# Nanobody design against a Leptotrichia MarR family regulator

The target is a MarR family transcriptional regulator from Leptotrichia.

Target sequence: MDTSWEKNSDIHLQIILQKAVKSINNKIGKDFRDKGITVSQFSVLDVLYTKGEMRVCELIEKALSTSGNITVVIKNMEQKGWLYKKTCPTDKRAFLVGLTDERKKLFETLLPEHRNEIKNTYSILSSEEKQELIRILRKFKNI

Starting nanobody, numbered sequentially along the chain: DVQLVESGGGLVQPGGSLRLSCAASESKIRFYAMAWYRQGPGEQRELVAVINFLLDKTYADSVKGRFTISRDNAKNMVYLLMSNLRPEDTAVYYCNRPGRGPWGQGTQVTVSS

Computed backbone of the complex, before any changes:
């Protein structure tokens, strides 16, 4: 009996999913490269822009990153002057980090461009297909 | 594509200074990383400086401390301030998005004693 992976729907699904994610990430990653920022840097900026100043440990937990070491990314961004760091007023042992006003304003101008890139990337799907795909993928939330 | 025009080159003595300008035809340039490159006679084009969307700056080791890249998004301009110029800085200087063509005519910088 010939059992190729094309005939095994579980293996076929895994391969197609991995290829789709790679294609999507390549397209979105190119947009970030054109701006001269990394996906990990964007994740840190997005969290700080959306939620404001926070403890370094909270930022590490909230940032979505494809790299294995978001702590190094945060430190490098601080050294470059993208982030400010100050002692927490309520806990002298902790540090707060946030975006400077200049970086906040610059990042804000990026957001419509980023939303358009996401919209374009997923425009090959109908609204119904997007809704169904979200429903299906959410089944993996706690596996 | 955005058109880019380089200017500001010239003949200068060692130790002198020049400011190069790169004018863009469209305001969308403000969302891109921009770079200065240079090409000496018979050499490959080399990266000199990059400025990203967040105004972070990166330099080739040969020019660190002497050159400053900057941008003015309101005027659609990118600049390269060159100080303490040396004969080895003699080249045609080009601006572009990193890793992109086509290239403009560039602007000639000549440093001679």
């Amino acid at each position: 009996m010939d059992t190729s992976w094309e005939k095994n729907s579980d293996i076929h699904l895994q391969i197609i999913l991995q290829k789709a994610v790679k294609s999507i990430n390549n397209k979105i990653g190119k947009d970030f490269r054109d701006k001269g920022i990394t996906v990990s840097q964007f994740s840190v900026l997005d969290v700080l822009y959306t939620k404001g100043e926070m403890r370094v440990c909270e930022l590490i937990e909230k940032a979505l990153s494809t790299s294995g070491n978001i702590t190094v990314v945060i430190k490098n961004m601080e050294q470059k002057g993208w982030l400010y760091k100050k002692t927490c007023p309520t806990d002298k042992r902790a540090f707060l980090v946030g975006l400077t006003d200049e970086r906040k304003k610059l990042f804000e101008t990026l957001l419509p461009e980023h939303r358009n890139e996401i919209k374009n990337t997923y425009s090959i799907l109908s609204s119904e297909e997007k809704q169904e795909l979200i429903r299906i993928l959410r089944k993996f939330k706690n596996i | 594509d955005v058109q880019l025009v380089e200017s500001g080159g010239g003949l200068v003595q060692p130790g002198g200074s020049l400011r190069l300008s790169c004018a863009a035809s469209e305001s969308k340039i403000r969302f891109y990383a921009m770079a200065w490159y240079r090409q000496g006679p018979g050499e490959q084009r080399e990266l000199v400086a990059v400025i990203n969307f967040l105004l972070d700056k990166t330099y080739a080791d040969s020019v660190k401390g002497r050159f400053t890249i900057s941008r003015d998004n309101a005027k659609n301009m990118v600049y390269l301030l060159m100080s303490n110029l040396r004969p080895e800085d003699t080249a045609v200087y080009y601006c572009n998005r990193p890793g992109r063509g086509p290239w403009g005519q560039g602007t000639q910088v000549t440093v001679s004693s």

All structures and binding outcomes here are computer predictions, not measurements.

## CDR1 and CDR2 along the target surface

Step 1, Y32W, leaves predicted affinity essentially unchanged. The binder's Tyr32, in CDR1, only grazes the target's Asp34 and Lys35, and tryptophan does the same. The larger ring finds no extra packing, and the starting design remains the parent, the best design so far.

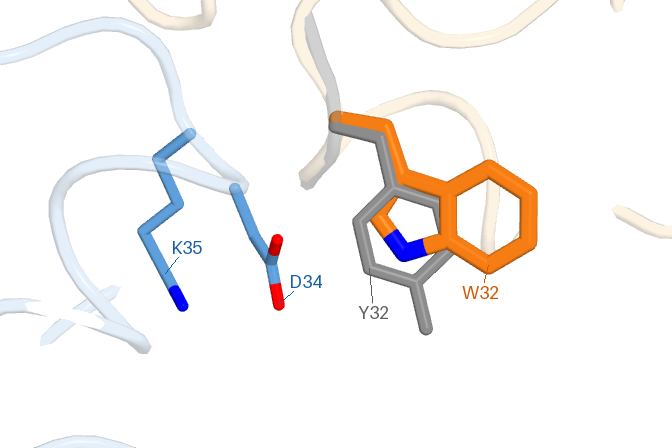
Y32W beside target Asp34 and Lys35, with the old side chain gray, the new one orange and target residues blue. Only one of the repeated predictions is pictured each time, with dashes for its possible hydrogen bonds; the text follows the consensus of the predictions, so the two can differ.

Step 2, L54M, is expected to help and gives a new parent. In CDR2, the binder's Leu54 packs against target Ile37, Leu45, Trp82, Arg103 and Leu106, while its backbone hydrogen-bonds to Arg103. Methionine keeps that bond and the packing on Leu45, Trp82 and Arg103, but loses Ile37 and Leu106. Its flexible, unbranched chain may fit this largely hydrophobic pocket more comfortably, though the contacts alone do not explain the gain.

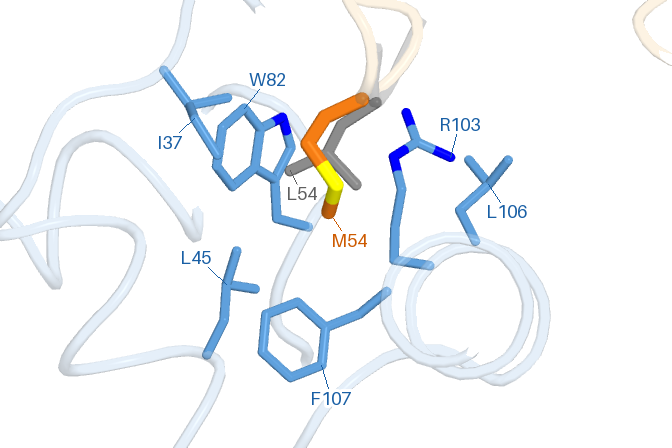
L54M among target Ile37, Leu45, Trp82, Arg103, Leu106 and Phe107.

In step 3, F31V + F53Y + D56Y, predicted affinity decreases sharply. The binder's Phe31, in CDR1, rests on target Leu110 and Glu113, whereas valine merely brushes Asp34 and Lys35. In CDR2, Tyr53 keeps the backbone hydrogen bond to target Lys35 and adds a bond to Thr109, but loses Leu106. Tyr56 gives up a salt bridge to target Lys80, instead bonding to the backbone of Trp82 and packing on Arg103. The binder's Met54 also shifts from Leu45 and Trp82 toward Leu106 and Phe107. The new contacts apparently fail to repay the losses, but no single mutation can be blamed.

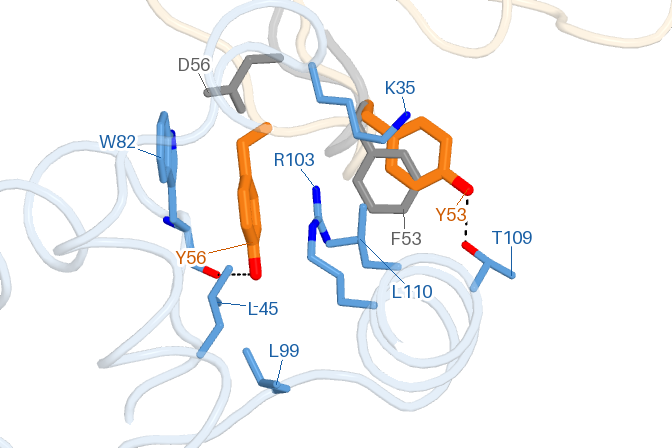
F53Y and D56Y with target Lys35, Leu45, Trp82, Arg103, Thr109 and Leu110.

Step 4, F53E, is strongly disfavored by the calculation. The parent's Phe53 lies against target Lys35, Leu106 and Leu110, with its backbone bonded to that of Lys35. With glutamate, no reliable binding arrangement emerges. The likely difficulty is the cost of stripping water from a charged group to place it against leucines.

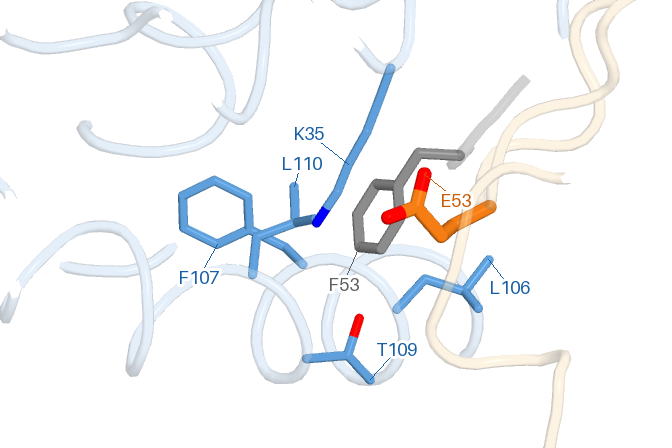
F53E near target Lys35, Leu106, Phe107, Thr109 and Leu110.

Step 5, Y32N + N52E + M54V, is expected to hurt badly. Although the binder's Tyr32 contributes little contact, Asn52 in CDR2 packs on target Gly36 and hydrogen-bonds to its backbone, and Met54 occupies the pocket. Glutamate lacks asparagine's hydrogen-bond donor, and valine has less reach than methionine. Either could matter, but the mutant cannot be placed with confidence and the effects cannot be separated.

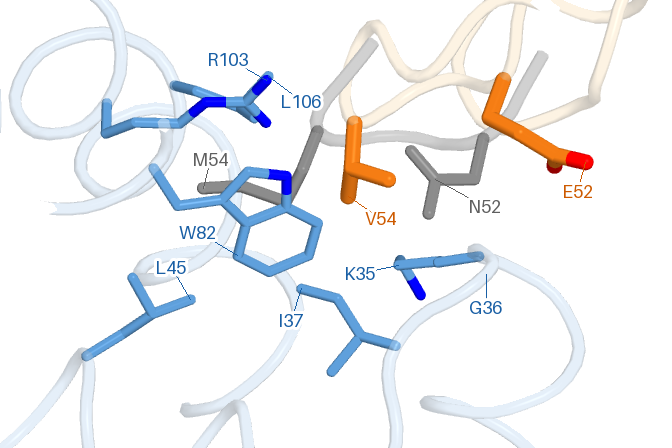
M54V and N52E with target Gly36, Ile37, Leu45, Trp82, Arg103 and Leu106.

The calculation is indifferent to step 6, K57P. Neither lysine nor proline at this CDR2 position makes lasting contact with the target. The loop seems to tolerate proline's restricted backbone without benefiting, so the parent keeps Lys57.

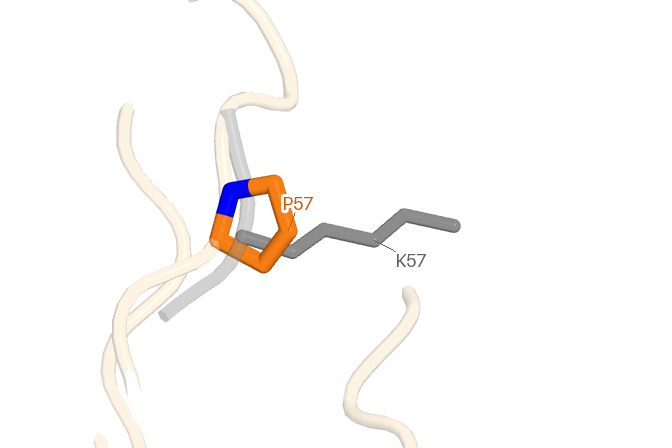
K57P, with no target residue close enough to be drawn.

With step 7, Y32F + F53L + L55G, predicted affinity falls steeply. The binder loses a hydroxyl at position 32, the ring at 53 and the side chain at 55, which packs on target Leu106 in the parent. Glycine may also loosen CDR2. Weaker hydrophobic packing is a plausible cause, but there is no trustworthy structure in which to check it.

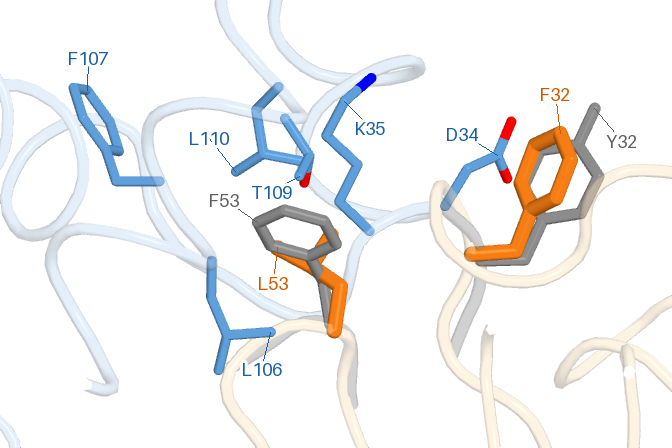
F53L and Y32F near target Asp34, Lys35, Leu106 and Leu110.

Step 8 takes F53L alone, and it is disfavored by the calculation, though less severely. The binder's Leu53 still packs on target Lys35 and Leu110, and exchanges Leu106 for Ile37. However, the backbone hydrogen bond to Lys35 disappears. This suggests that being hydrophobic is not enough: the side chain must also let the backbone sit correctly.

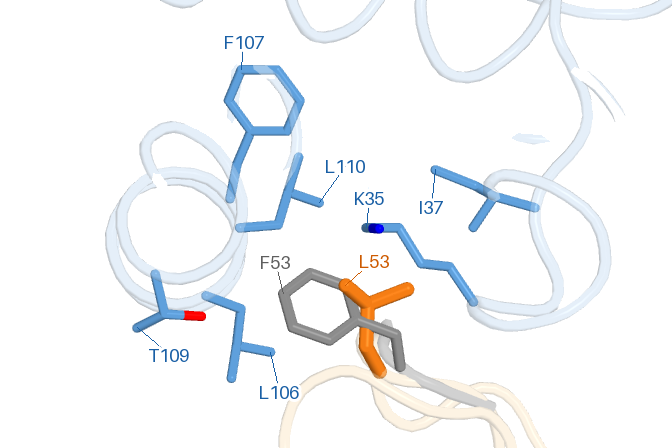
F53L among target Lys35, Ile37, Leu106 and Leu110.

## Charged and polar contacts

Step 9, R97K, has no appreciable effect on predicted affinity. The binder's Arg97, in CDR3, forms a salt bridge with target Asp34, while lysine finds no stable partner. The binder's Arg100 also loses its own bridge to Asp34, along with its unfavorable proximity to target Lys30. These bridges seem worth little overall, perhaps because water competes for the charges. The parent keeps Arg97.

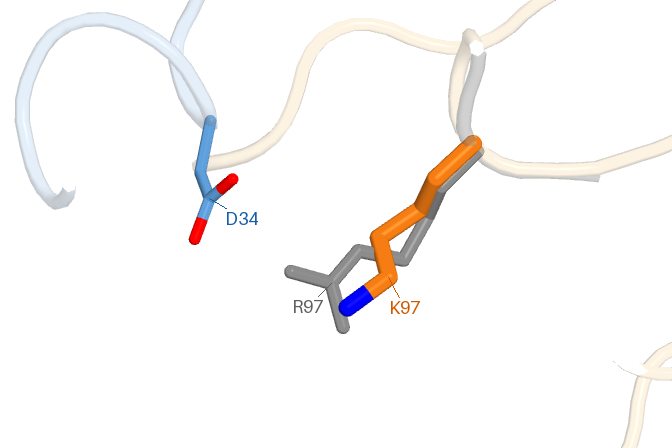
R97K beside target Asp34.

Step 10, D56S, is expected to hurt. The binder's Asp56 packs on target Lys80 and Trp82 and forms a salt bridge with Lys80. Serine stays against Trp82 and hydrogen-bonds to it, but loses Lys80. This charge pair therefore appears to matter, consistent with its loss in step 3. Two salt bridges that look alike in a structure need not have equal value.

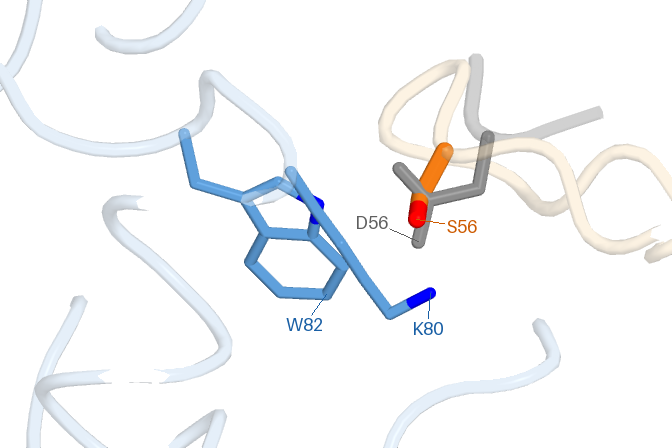
D56S beside target Lys80 and Trp82.

Step 11, F53Q, brings a large decrease in predicted affinity. Like glutamate, glutamine yields no dependable model of the complex. Since it is neutral, charge alone cannot account for both results. More likely, a polar side chain poorly replaces the binder's Phe53 against target Leu106 and Leu110.

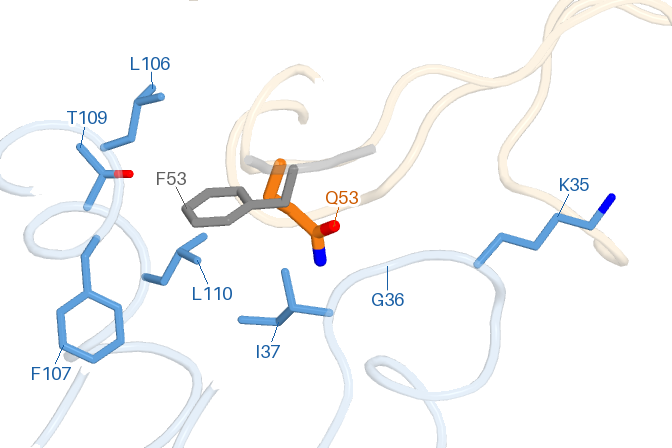
F53Q near target Lys35, Ile37, Leu106 and Leu110.

The calculation favors step 12, A33Q, which joins L54M in the parent. The binder's Ala33, in CDR1, makes a backbone-to-backbone hydrogen bond with target Asp34. Glutamine preserves it and also packs on Gly36, in the loop just beyond that helix. Glycine leaves its backbone accessible, so a longer binder side chain can plausibly cover surface that alanine cannot reach.

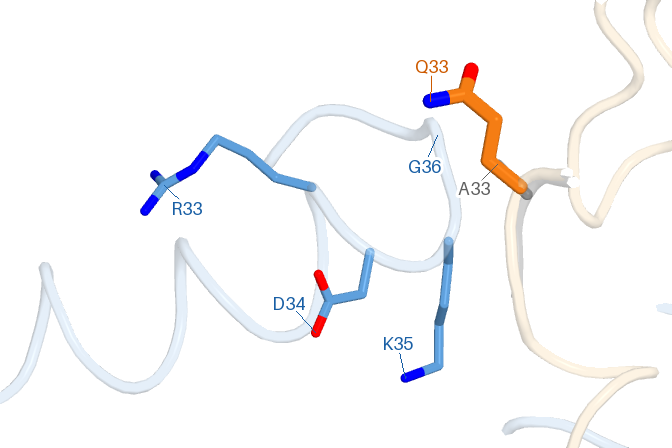
A33Q along target Arg33, Asp34, Lys35 and Gly36.

## The CDR loops around target Asp34 and Lys35

Step 13 applies K57P to this new parent, and predicted affinity holds steady. Binder position 57 still has no persistent target contact. The binder's Gln33 now hydrogen-bonds to the backbone of target Arg33 and packs on Lys35, but these additions bring no clear benefit, and proline is not carried forward.

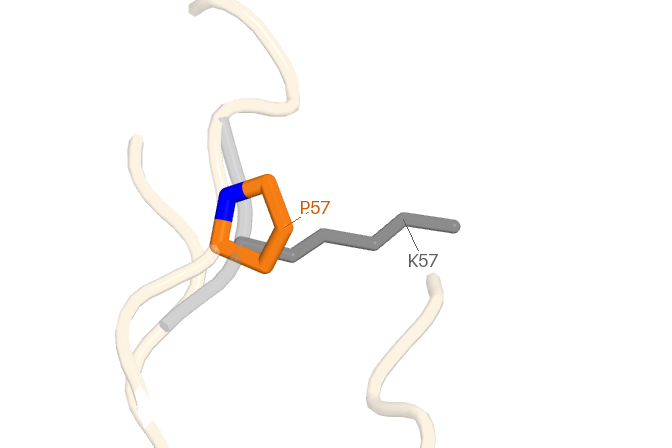
K57P on the Gln33 parent, with no target residue near enough to be shown.

Step 14, F31I + Y32W + D56L, is heavily disfavored by the calculation. The binder's Ile31 retains packing on target Thr109 and Glu113, and Trp32 remains marginal. Leu56 lies on target Trp82 and Arg103 but cannot form the Lys80 salt bridge. Nearby, the binder's Asn52 loses its hold on Gly36 and Phe53 loses its backbone bond to Lys35, despite some new packing by Gln33, Phe53 and Met54. Losing the aspartate probably contributes, given step 10, though its share is unknown.

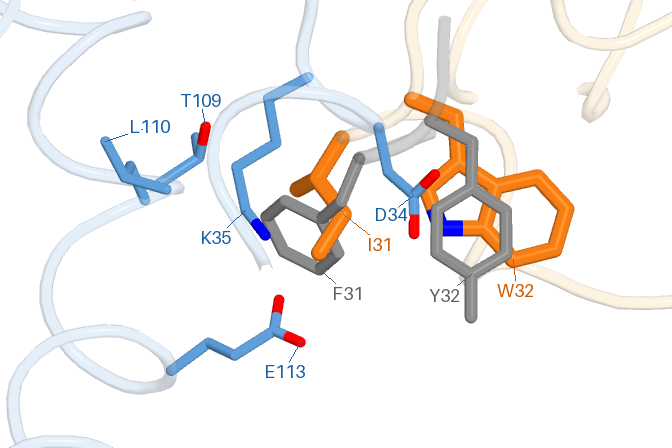
F31I and Y32W with target Asp34, Lys35, Thr109, Leu110 and Glu113.

Step 15, R100Q, is expected neither to help nor to hurt. In this parent, the binder's Arg100 sits near the like-charged target Lys30. Glutamine removes that possible repulsion and only skims Asp34. As in step 9, the CDR3 charges seem to have little influence, and the parent is unchanged.

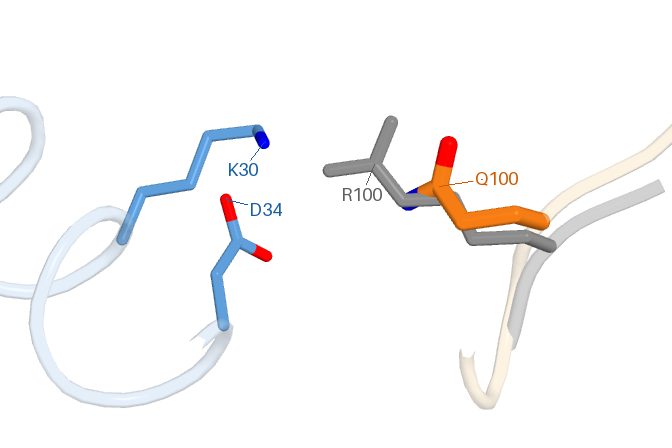
R100Q near target Lys30 and Asp34.

With step 16, Y32E + F53V + L55I, predicted affinity increases, and the combination is kept. The binder's Val53 loses target Leu106 but retains packing on Lys35 and Leu110 and, unlike Leu53, the backbone bond to Lys35. Ile55 covers Leu106 as leucine does. The binder's Gln33 adds a bond to the Arg33 backbone and packing on Lys35, while Met54 reaches Phe107. On the other hand, Glu32 sits near the like-charged target Asp34, and the binder's Arg97 loses its salt bridge. A snugger fit may outweigh these costs, but no mutation can be credited individually.

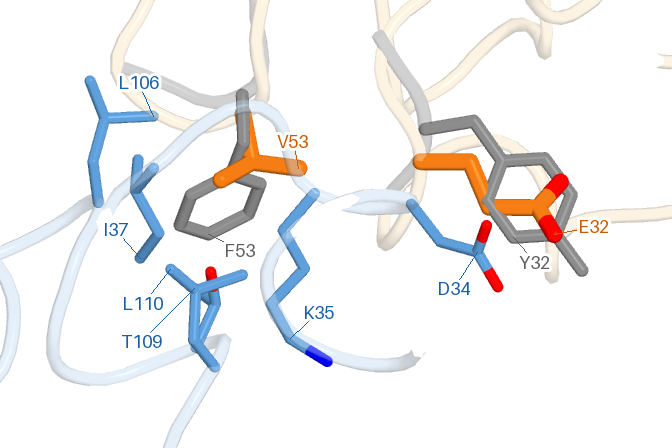
F53V and Y32E with target Asp34, Lys35, Ile37, Leu106 and Leu110.

## The whole interface

The best design carries Y32E + A33Q + F53V + L54M + L55I. Its predicted binding is far better than that of the starting nanobody, and the modelled interface is moderately confident.

Final sequence: DVQLVESGGGLVQPGGSLRLSCAASESKIRFEQMAWYRQGPGEQRELVAVINVMIDKTYADSVKGRFTISRDNAKNMVYLLMSNLRPEDTAVYYCNRPGRGPWGQGTQVTVSS

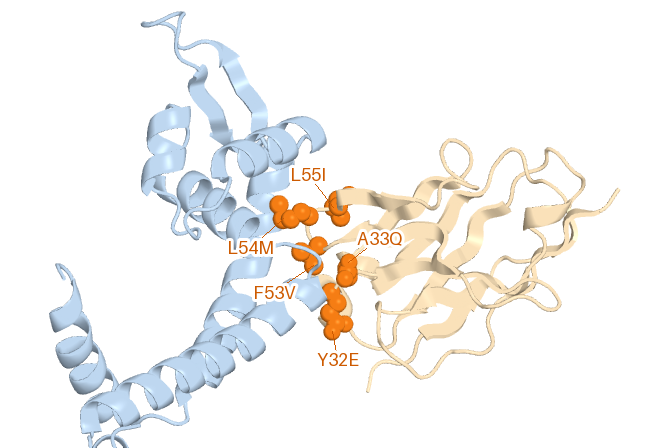
The final complex, with the target pale blue, the binder pale orange and side chains that differ from the start as orange spheres.

The predictions favor an interface carried mainly by CDR2. Binder position 54 prefers methionine to leucine in the pocket formed by target Leu45, Trp82, Arg103, Leu106 and Phe107. Position 53 suits a nonpolar side chain that covers target Leu110 and preserves the backbone bond to Lys35, as phenylalanine does and valine does in the final combination. Leucine or isoleucine at 55 covers target Leu106, and aspartate at 56 pairs with Lys80.

Along target Arg33 to Gly36, the predictions favor glutamine over alanine at binder position 33. Phe31 and Asn52 persist in the best design, although neither is tested alone. Positions 32, 57, 97 and 100 appear more tolerant and show no gain from the single mutations tried. The calculation argues most clearly against glutamate, glutamine or leucine at 53, and against giving up the negative charge at 56.